Client: The target is the self-incompatibility protein S1-like from Cornus florida.

Target sequence: MNELLLVESIVIARVQVLMINDIPDLTPVTFHCQSQGRDLGVRNVPTNGPVEWYMDIYNTKNEAAYCDLRYRDLHGSLDIYETKRDYRTGRCRNNQCLWSVRKDGLYLYNKKADIYEFQFGWEVNQ

Starting nanobody sequence: QVKLEESGGGSVQAGGSLRLSCAASGHTYRIITMGWFRQVPGKEREGVARIHRIFGFTWYADSVRDRFTISQDNAKNTVYLQMNSLKLEDTAIYYCTLNMLGPDDSGGEKRVWGQGTQVTVSS

The predicted pose of the binder on its target:
Amino acid sequence: MNELLLVESIVIARVQVLMINDIPDLTPVTFHCQSQGRDLGVRNVPTNGPVEWYMDIYNTKNEAAYCDLRYRDLHGSLDIYETKRDYRTGRCRNNQCLWSVRKDGLYLYNKKADIYEFQFGWEVNQ
Amino acid sequence: QVKLEESGGGSVQAGGSLRLSCAASGHTYRIITMGWFRQVPGKEREGVARIHRIFGFTWYADSVRDRFTISQDNAKNTVYLQMNSLKLEDTAIYYCTLNMLGPDDSGGEKRVWGQGTQVTVSS
């Protein structure tokens, strides 16, 4: 903590968020993410394509990143990262959150078990 | 019908080096990770090293960190394990392994194992 106590948030970690389109067809997945209040723009990502960014985690805030994903007639809207859920619990080990986007939903990599684990199922657009 | 073909095993004196190779062939759909486990007869198989195909992140067992290096050639679906400063305790059968998505996207990952290659370190 800065001794001046004109309190500024201090970065305590830098977290890498990576998402990969693992759906094995030519139809891209559309990613639209907002990270710490910043719109990252719309990305149309082909199979095997990644989306990646970094988040600075502060000692005084609950940081979040939110994504809207679309694939054909399916969509998903979720907090892809949140400090309480992911940093404090160690869910994203080594400050790396690795997501796999699949036909049935979104998976988060468990490095200890060496497996992607299901987190979120797609919803159908009407 | 995915097959893993291992090569590069053999005998070496302590302090020496060996390089293992493992190539995946057949219906390799979407490989997620490739890596190596080892087993001393009568003991449980233990993880040695692995690499994530897309992101290139590596993991190493503590007992081999800084002595072993895993690398890959994704165009050939091949992984390599450079083993330096070998110790008597590194003597084991080394198994190549991979995780891949199944072709039907049922959400399940499939682990495939090689036949194993013997590494023997002598004093």
């Amino acid at each position: 903590m800065n001794e001046l106590l004109l309190v500024e948030s201090i970065v305590i970690a830098r977290v890498q968020v990576l998402m990969i389109n693992d759906i094995p067809d030519l139809t891209p997945v559309t990613f639209h993410c907002q990270s710490q209040g910043r719109d990252l723009g719309v990305r149309n990502v082909p199979t095997n394509g990644p989306v990646e960014w970094y988040m600075d985690i502060y000692n005084t805030k609950n940081e979040a990143a939110y994504c809207d994903l679309r694939y054909r007639d399916l969509h998903g809207s979720l907090d892809i990262y949140e400090t309480k859920r992911d940093y404090r619990t160690g869910r994203c080990r080594n400050n790396q959150c690795l997501w796999s986007v699949r036909k049935d939903g979104l998976y988060l990599y468990n490095k200890k078990a060496d497996i992607y684990e299901f987190q979120f199922g797609w919803e159908v657009n009407q | 019908q995915v097959k893993l073909e291992e090569s590069g095993g053999g005998s070496v004196q302590a302090g020496g080096s060996l390089r293992l190779s493992c190539a995946a062939s057949g219906h390799t759909y979407r490989i997620i990770t490739m890596g190596w486990f080892r087993q001393v007869p009568g003991k449980e198989r233990e993880g040695v090293a692995r690499i994530h195909r897309i992101f290139g992140f590596t993991w190493y067992a503590d007992s081999v960190r800084d002595r072993f290096t895993i690398s890959q050639d994704n165009a050939k679906n091949t992984v390599y394990l450079q083993m330096n400063s070998l110790k008597l305790e590194d003597t084991a059968i080394y198994y190549c392994t991979l995780n891949m998505l199944g072709p039907d996207d049922s959400g399940g990952e499939k682990r495939v194992w090689g036949q194993g290659t013997q590494v023997t370190v002598s004093s």

Consultant: All structures and binding effects discussed here are predictions, not measurements.

Client: How should a mutant with Y29F, M100Y and D105S rank against the starting nanobody? Binder Tyr29 in CDR1 rests on target Pro24. In CDR3, Met100 has no lasting contact and Asp105 grazes target Lys103 and Asp104.

Consultant: Above it in predicted binding, so this becomes the parent sequence. Phe29 touches target Asp22 as well as Pro24, while Ser105 meets Pro24 and hydrogen-bonds to the backbone of target Asp22 and Lys103. Tyr100 stays out of contact. Removing a negative charge near the target's aspartates may help, though no swap is isolated.

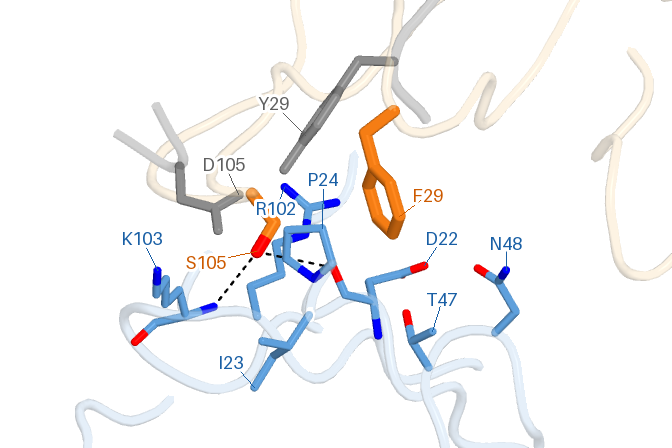
D105S and Y29F near target Asp22, Pro24 and Lys103, with old side chains gray, new ones orange and target residues blue. Only one of the repeated predictions is pictured each time, with dashes for its possible hydrogen bonds; the text counts only contacts that most of the models share.

Client: Rate F29L, R30Q and G108A: helpful, harmful or neutral? Binder Phe29 lies against target Asp22 and Pro24, Arg30 salt-bridges Asp22 and hydrogen-bonds to target Asn48, and Gly108 skims target Arg102 and Tyr107.

Consultant: Harmful, by prediction. Leu29 loses steady contact, Gln30 offers just a hydrogen bond to Asp22, and Ala108 remains peripheral. This target loop seems to prefer an aromatic ring and a positive charge from CDR1.

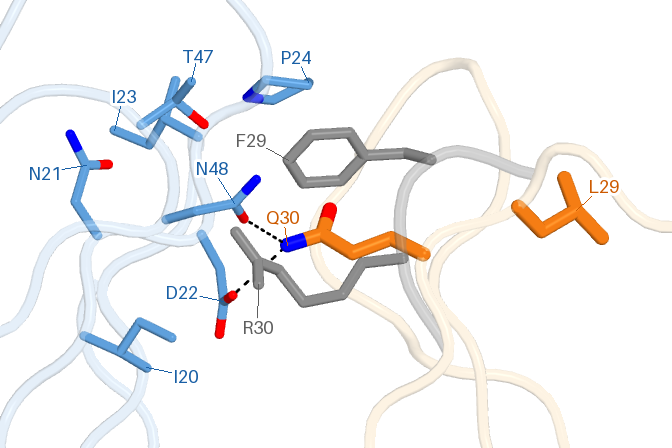
R30Q and F29L beside target Asp22, Pro24 and Asn48.

Client: Are T33D, F55Q and G107Q expected to make a better binder? Binder Thr33 touches target Tyr109 and hydrogen-bonds to target Asp114. Phe55 in CDR2 covers target Leu18, Ile20 and Leu98, and the backbone of Gly107 bonds to target Arg102, Asp104 and Tyr107.

Consultant: No, a far worse one is predicted, with no reliable binding arrangement from which to read contacts. Asp33 would put a negative charge beside target Asp114, so repulsion is plausible, but the other swaps may contribute.

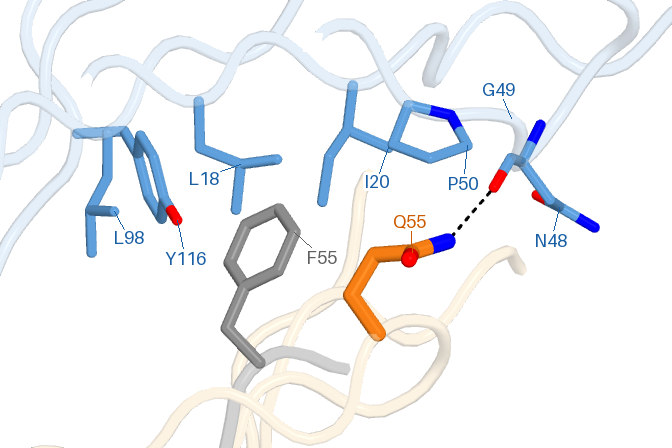
F55Q with target Leu18, Ile20 and Leu98.

Client: Could F29Y, S105D and E109Q cost the binder some of its predicted grip? Its Phe29 and Ser105 both contact target Asp22 and Pro24. Glu109 in CDR3 salt-bridges target Arg102 and hydrogen-bonds to the backbone of target Tyr116.

Consultant: Yes, the predicted grip loosens greatly, and the binder's placement becomes uncertain. Two swaps restore starting residues, while Gln109 keeps glutamate's shape without its charge, presumably giving up the attraction to Arg102.

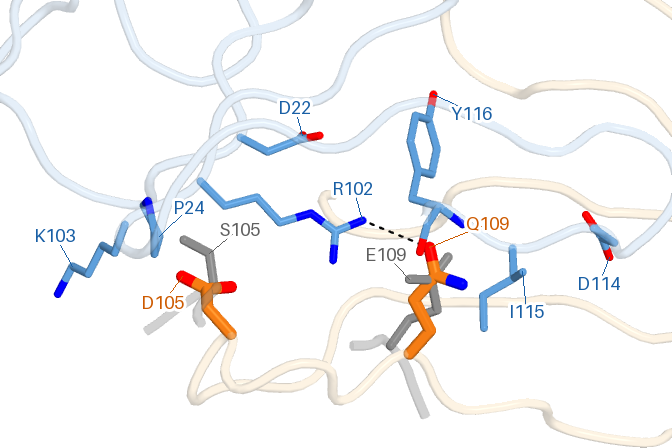
S105D and E109Q near target Asp22, Arg102 and Tyr116.

Client: Is it predicted to bind better or worse after R30N, T33S and N99S? Binder Arg30 holds target Asp22 and Asn48, Thr33 bonds to target Asp114, and Asn99 in CDR3 bonds to that aspartate's backbone.

Consultant: Much worse, apparently, and the modelled complex is too doubtful to interpret. All three replacements are polar but smaller, so they may fall short of their partners. Asn30 also lacks the charge for a salt bridge.

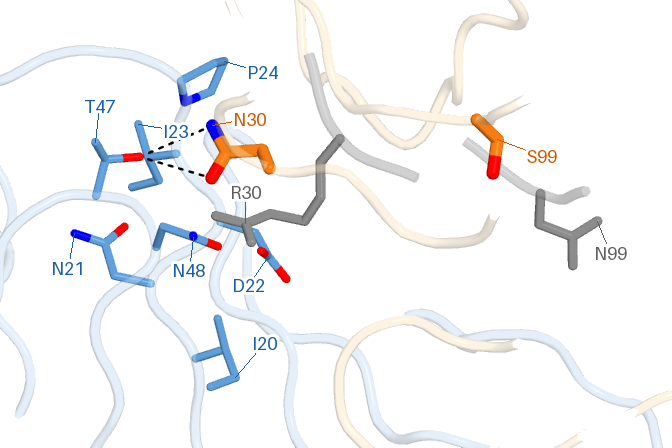
R30N and N99S, with target Asp22, Thr47 and Asn48 drawn.

Client: Can you tell me whether computed binding gets worse or better with F55A and G108R? Binder Phe55 sits on target Leu18, Ile20 and Leu98, while Gly108 only brushes target Arg102 and Tyr107.

Consultant: Most likely better, the predictions say, and this is the new parent sequence. Ala55 just grazes Leu18, Arg108 finds no steady partner, and binder Phe57 loses contact with Leu98. The contacts don't explain the gain, though a large ring at position 55 appears dispensable.

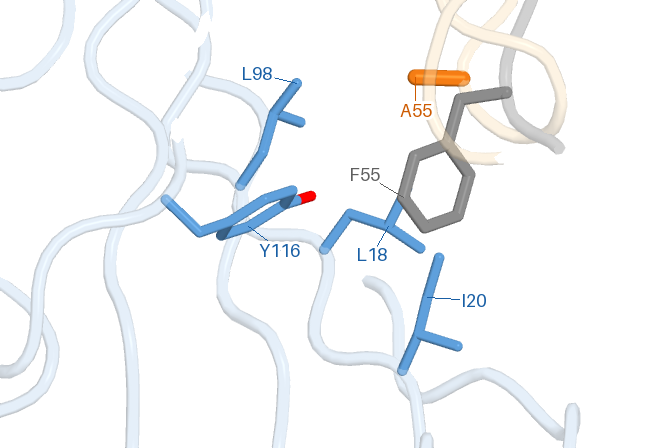
F55A beside target Leu18, Ile20 and Leu98.

Client: Where should R30F, I54L and E109Y rank against that parent sequence? Binder Arg30 pairs with target Asp22, Ile54 in CDR2 touches target Ile20, and Glu109 pairs with target Arg102.

Consultant: Far below it in computed binding, with no trustworthy fit to the target. Aromatic rings cannot replace either salt bridge, which is the likeliest problem. The effect of Leu54 cannot be separated out.

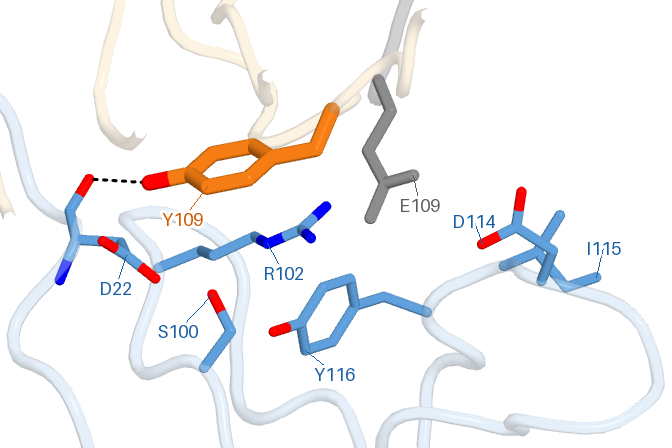
E109Y near target Arg102, Ile115 and Tyr116.

Client: Do L101A and S105T help, hurt or change nothing? In the binder's CDR3, Leu101 lies against target Asp22 and Arg102, and Ser105 now only skims target Lys103.

Consultant: They are predicted to hurt badly, leaving the new contacts unresolved. Alanine may leave a gap where leucine meets the carbon portions of those charged residues, and threonine's branch could also disturb the loop.

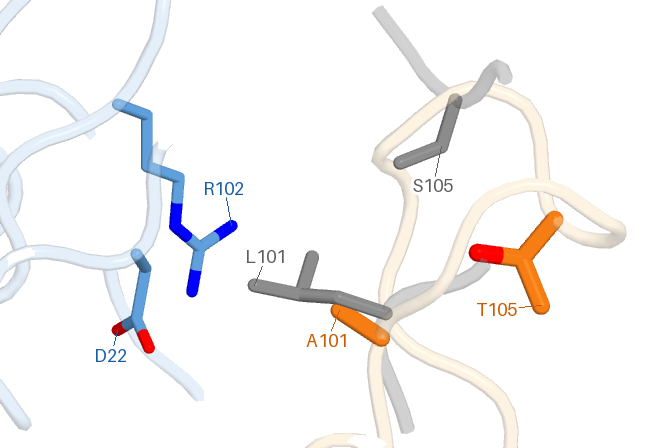
L101A and S105T with target Asp22 and Arg102.

Client: Are R30K and E109L predicted to improve the binder? Its Arg30 engages target Asp22 and Asn48, and its Glu109 engages target Arg102, Ile115 and Tyr116.

Consultant: No, expected binding is far worse, and no dependable complex emerges. Lysine keeps its position's charge but has fewer hydrogen-bonding options than arginine, while leucine cannot pair with Arg102's charge. Either could matter.

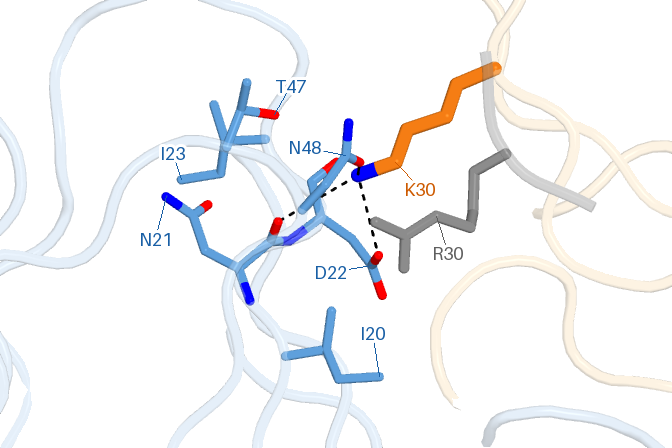
R30K near target Asp22 and Asn48.

Client: Could F29W, I32G and N99Y weaken its modelled hold? Binder Phe29 contacts target Asp22 and Pro24, Ile32 leans on target Tyr116, and Asn99 bonds to the backbone of target Asp114.

Consultant: Yes, the computed hold weakens sharply, and it is unclear how this mutant would sit. Glycine removes a hydrophobic side chain and may loosen CDR1, while tryptophan and tyrosine may crowd their sites.

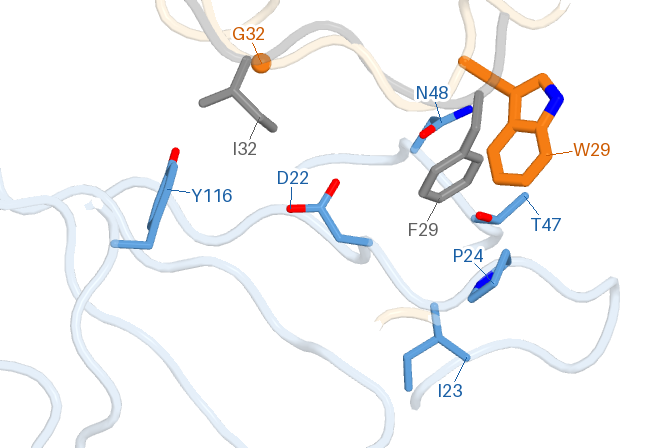
F29W and I32G beside target Asp22, Pro24 and Tyr116.

Client: Would expected binding be better or worse after A55V and F57W? In the binder's CDR2, Ala55 hardly reaches target Leu18, and Phe57 rests against target Gln96 and Lys111.

Consultant: Worse, going by the predictions. Val55 contacts target Leu18 and Leu98, and Trp57 keeps the same partners, so the contacts offer no clear cause. Extra bulk here seems unrewarded, which fits the earlier mutant carrying F55A.

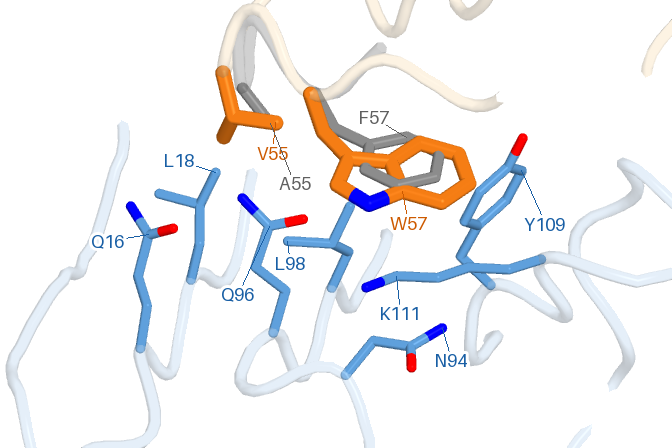
F57W and A55V with target Leu18, Gln96, Leu98 and Lys111.

Client: Which way does predicted binding go with T33K and L101D? Binder Thr33 touches target Tyr109 and bonds to target Asp114, while Leu101 meets target Asp22 and Arg102.

Consultant: Most likely far worse, with no convincing predicted arrangement. Lysine complements Asp114 in charge but may be too long for the site, and Asp101 trades hydrophobic contact for a charge that could repel Asp22.

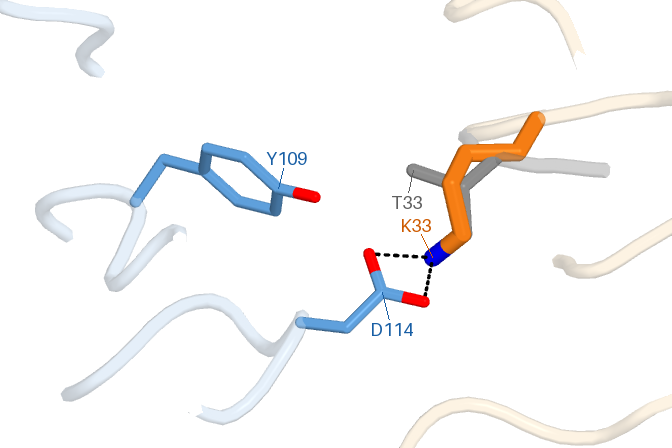
T33K beside target Tyr109 and Asp114.

Client: How should T28I, P103L and E109D rank against the parent sequence? Binder Thr28 has no regular partner, and Pro103 grazes target Pro24. Glu109 salt-bridges target Arg102, touches target Ile115 and bonds to the backbone of target Tyr116.

Consultant: Above it in predicted binding, so this mutant takes over as the parent sequence. Asp109 keeps those interactions and also nestles against Tyr116, while Ile28 and Leu103 make no steady contact. Binder Phe29 and Arg30 gain contacts with target Asn48, and Thr33 with target Asp114. The shorter acid may allow a closer fit, though the other swaps could act through loop shape.

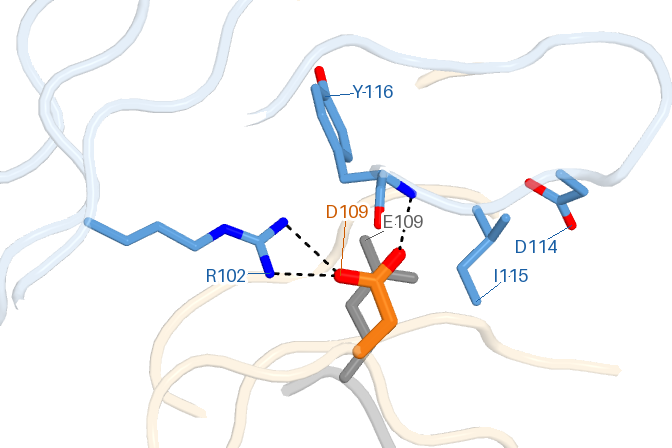
E109D with target Arg102, Ile115 and Tyr116.

Client: How do you rate F29I, R30K and G107D? Binder Phe29 touches target Asp22, Pro24 and Asn48. Arg30 salt-bridges Asp22 and bonds to both the side chain and backbone of Asn48, and Gly107's backbone bonds to target Arg102.

Consultant: They hurt predicted binding severely. Ile29 loses steady contact, and Lys30 keeps the salt bridge but misses the Asn48 backbone. Asp107 adds hydrogen bonds yet sits close to target Asp104. That repulsion and the CDR1 losses probably outweigh the new bonds.

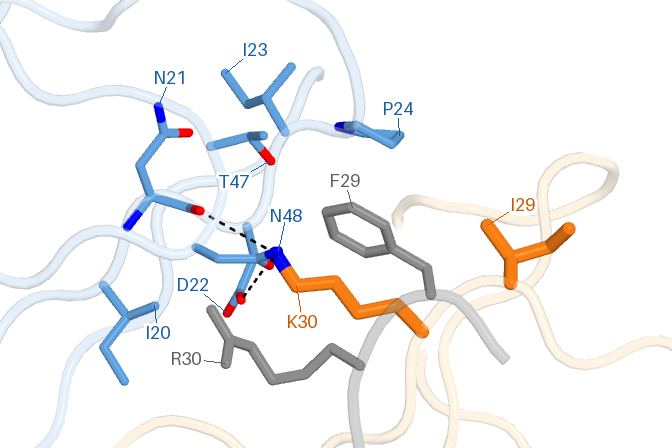
R30K and F29I near target Asp22, Pro24 and Asn48.

Client: Are T33R and D109E expected to make it a better binder? Its Thr33 fits against target Tyr109 and Asp114, and its Asp109 holds target Arg102, Ile115 and Tyr116.

Consultant: No, a much worse one, as modelled. Arg33 does form a salt bridge with Asp114, but binder Asn99 loses its bond to that residue's backbone. Glu109 keeps Arg102 while losing Ile115 and Tyr116. The longer side chains may push neighboring contacts apart despite suitable charges.

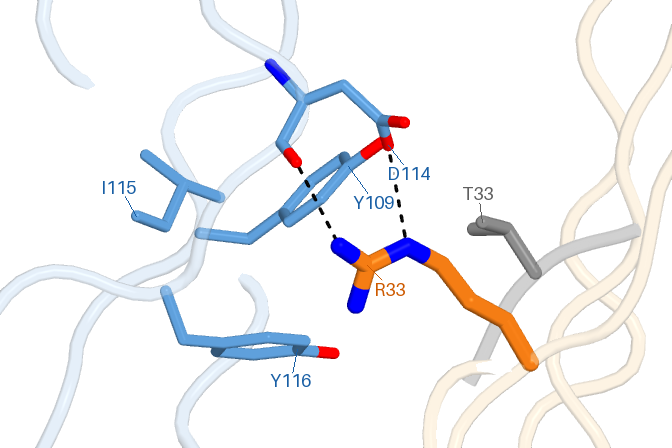
T33R beside target Tyr109, Asp114 and Tyr116.

Client: Could N99P, L101I and D109G cost it some of its computed grip? Binder Asn99 bonds to the backbone of target Asp114, Leu101 touches target Asp22 and Arg102, and Asp109 salt-bridges that arginine.

Consultant: Yes, the expected grip is far looser, and the contacts cannot be assigned reliably. Proline lacks asparagine's hydrogen-bonding side chain and glycine removes the acid. Both could also reshape CDR3, obscuring any effect of Ile101.

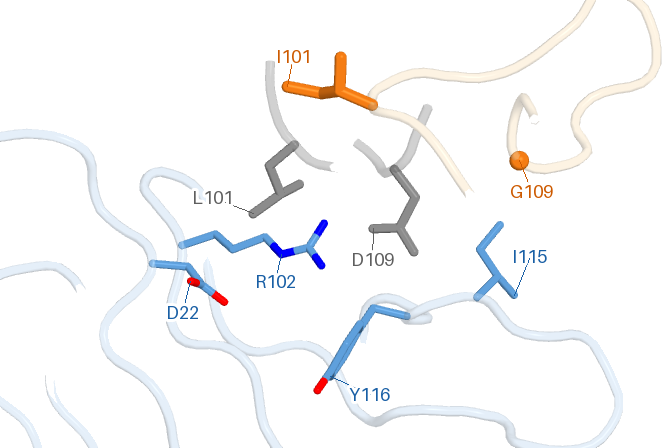
D109G and L101I, laid onto the parent sequence's pose, near target Asp22, Arg102 and Tyr116.

Client: Would it be expected to bind better or worse after L101F and R108D? Binder Leu101 rests on target Asp22 and Arg102, and Arg108 lightly brushes target Arg102 and Tyr107.

Consultant: Far worse, according to the predictions. Both new residues keep the same partners, and binder Arg30 loses its bond to the backbone of target Asn48, which hardly explains so large a drop. The ring may fit poorly, or an acid may be unwelcome near target Asp104.

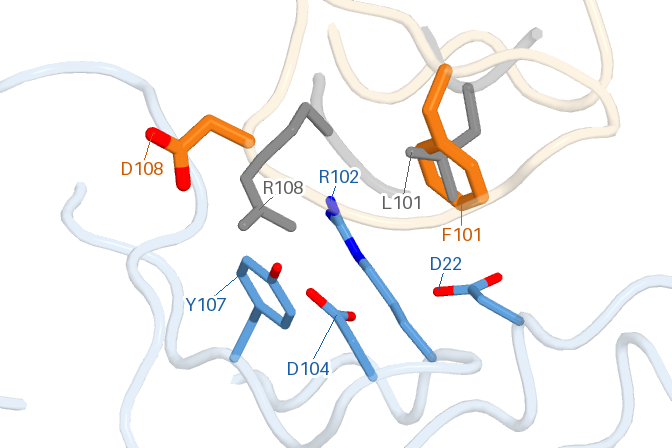
L101F and R108D with target Asp22, Arg102, Asp104 and Tyr107.

Client: Which design comes out best overall?

Consultant: The one carrying T28I, Y29F, F55A, M100Y, P103L, D105S, G108R and E109D. It is predicted to bind far better than the starting nanobody, and its interface is modelled with confidence.

Final sequence: QVKLEESGGGSVQAGGSLRLSCAASGHIFRIITMGWFRQVPGKEREGVARIHRIAGFTWYADSVRDRFTISQDNAKNTVYLQMNSLKLEDTAIYYCTLNYLGLDSSGRDKRVWGQGTQVTVSS

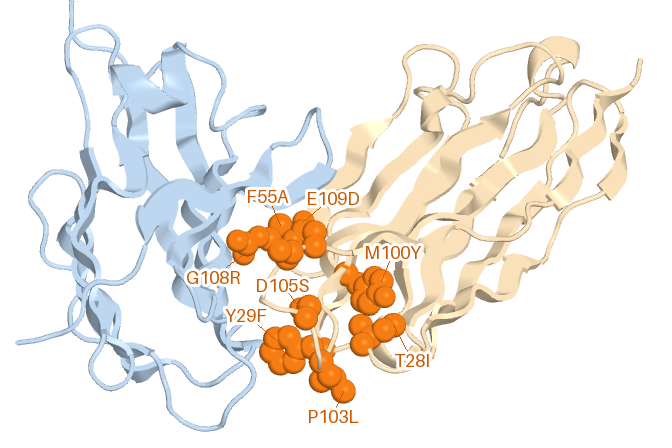
The whole final complex, with the target pale blue, the binder pale orange and side chains that differ from the start as orange spheres.

Client: What does this target want from a binder?

Consultant: The predictions favor matched charges at three sites. Target Asp22 pairs with binder Arg30, with Phe29 alongside against target Pro24 and Asn48. Target Arg102 pairs with an acid at binder position 109, aspartate in the best design, with Leu101 close by. Target Asp114 takes hydrogen bonds from binder Thr33 and Asn99 and salt bridges from binder Arg50 and Arg111, though no mutant tests those arginines.

They also favor modest bulk in CDR2, where binder Ile54, Ala55 and Phe57 cover target Ile20 and Leu98. They disfavor losing the acid at binder position 109, placing new acids near the target's aspartates, putting long charged side chains at 33 or aliphatic ones at 29, and replacing Arg30, Asn99 or Leu101. Every mutant combines swaps, so each preference is an inference, but together they suggest that a side chain here needs a fitting size as well as a suitable charge.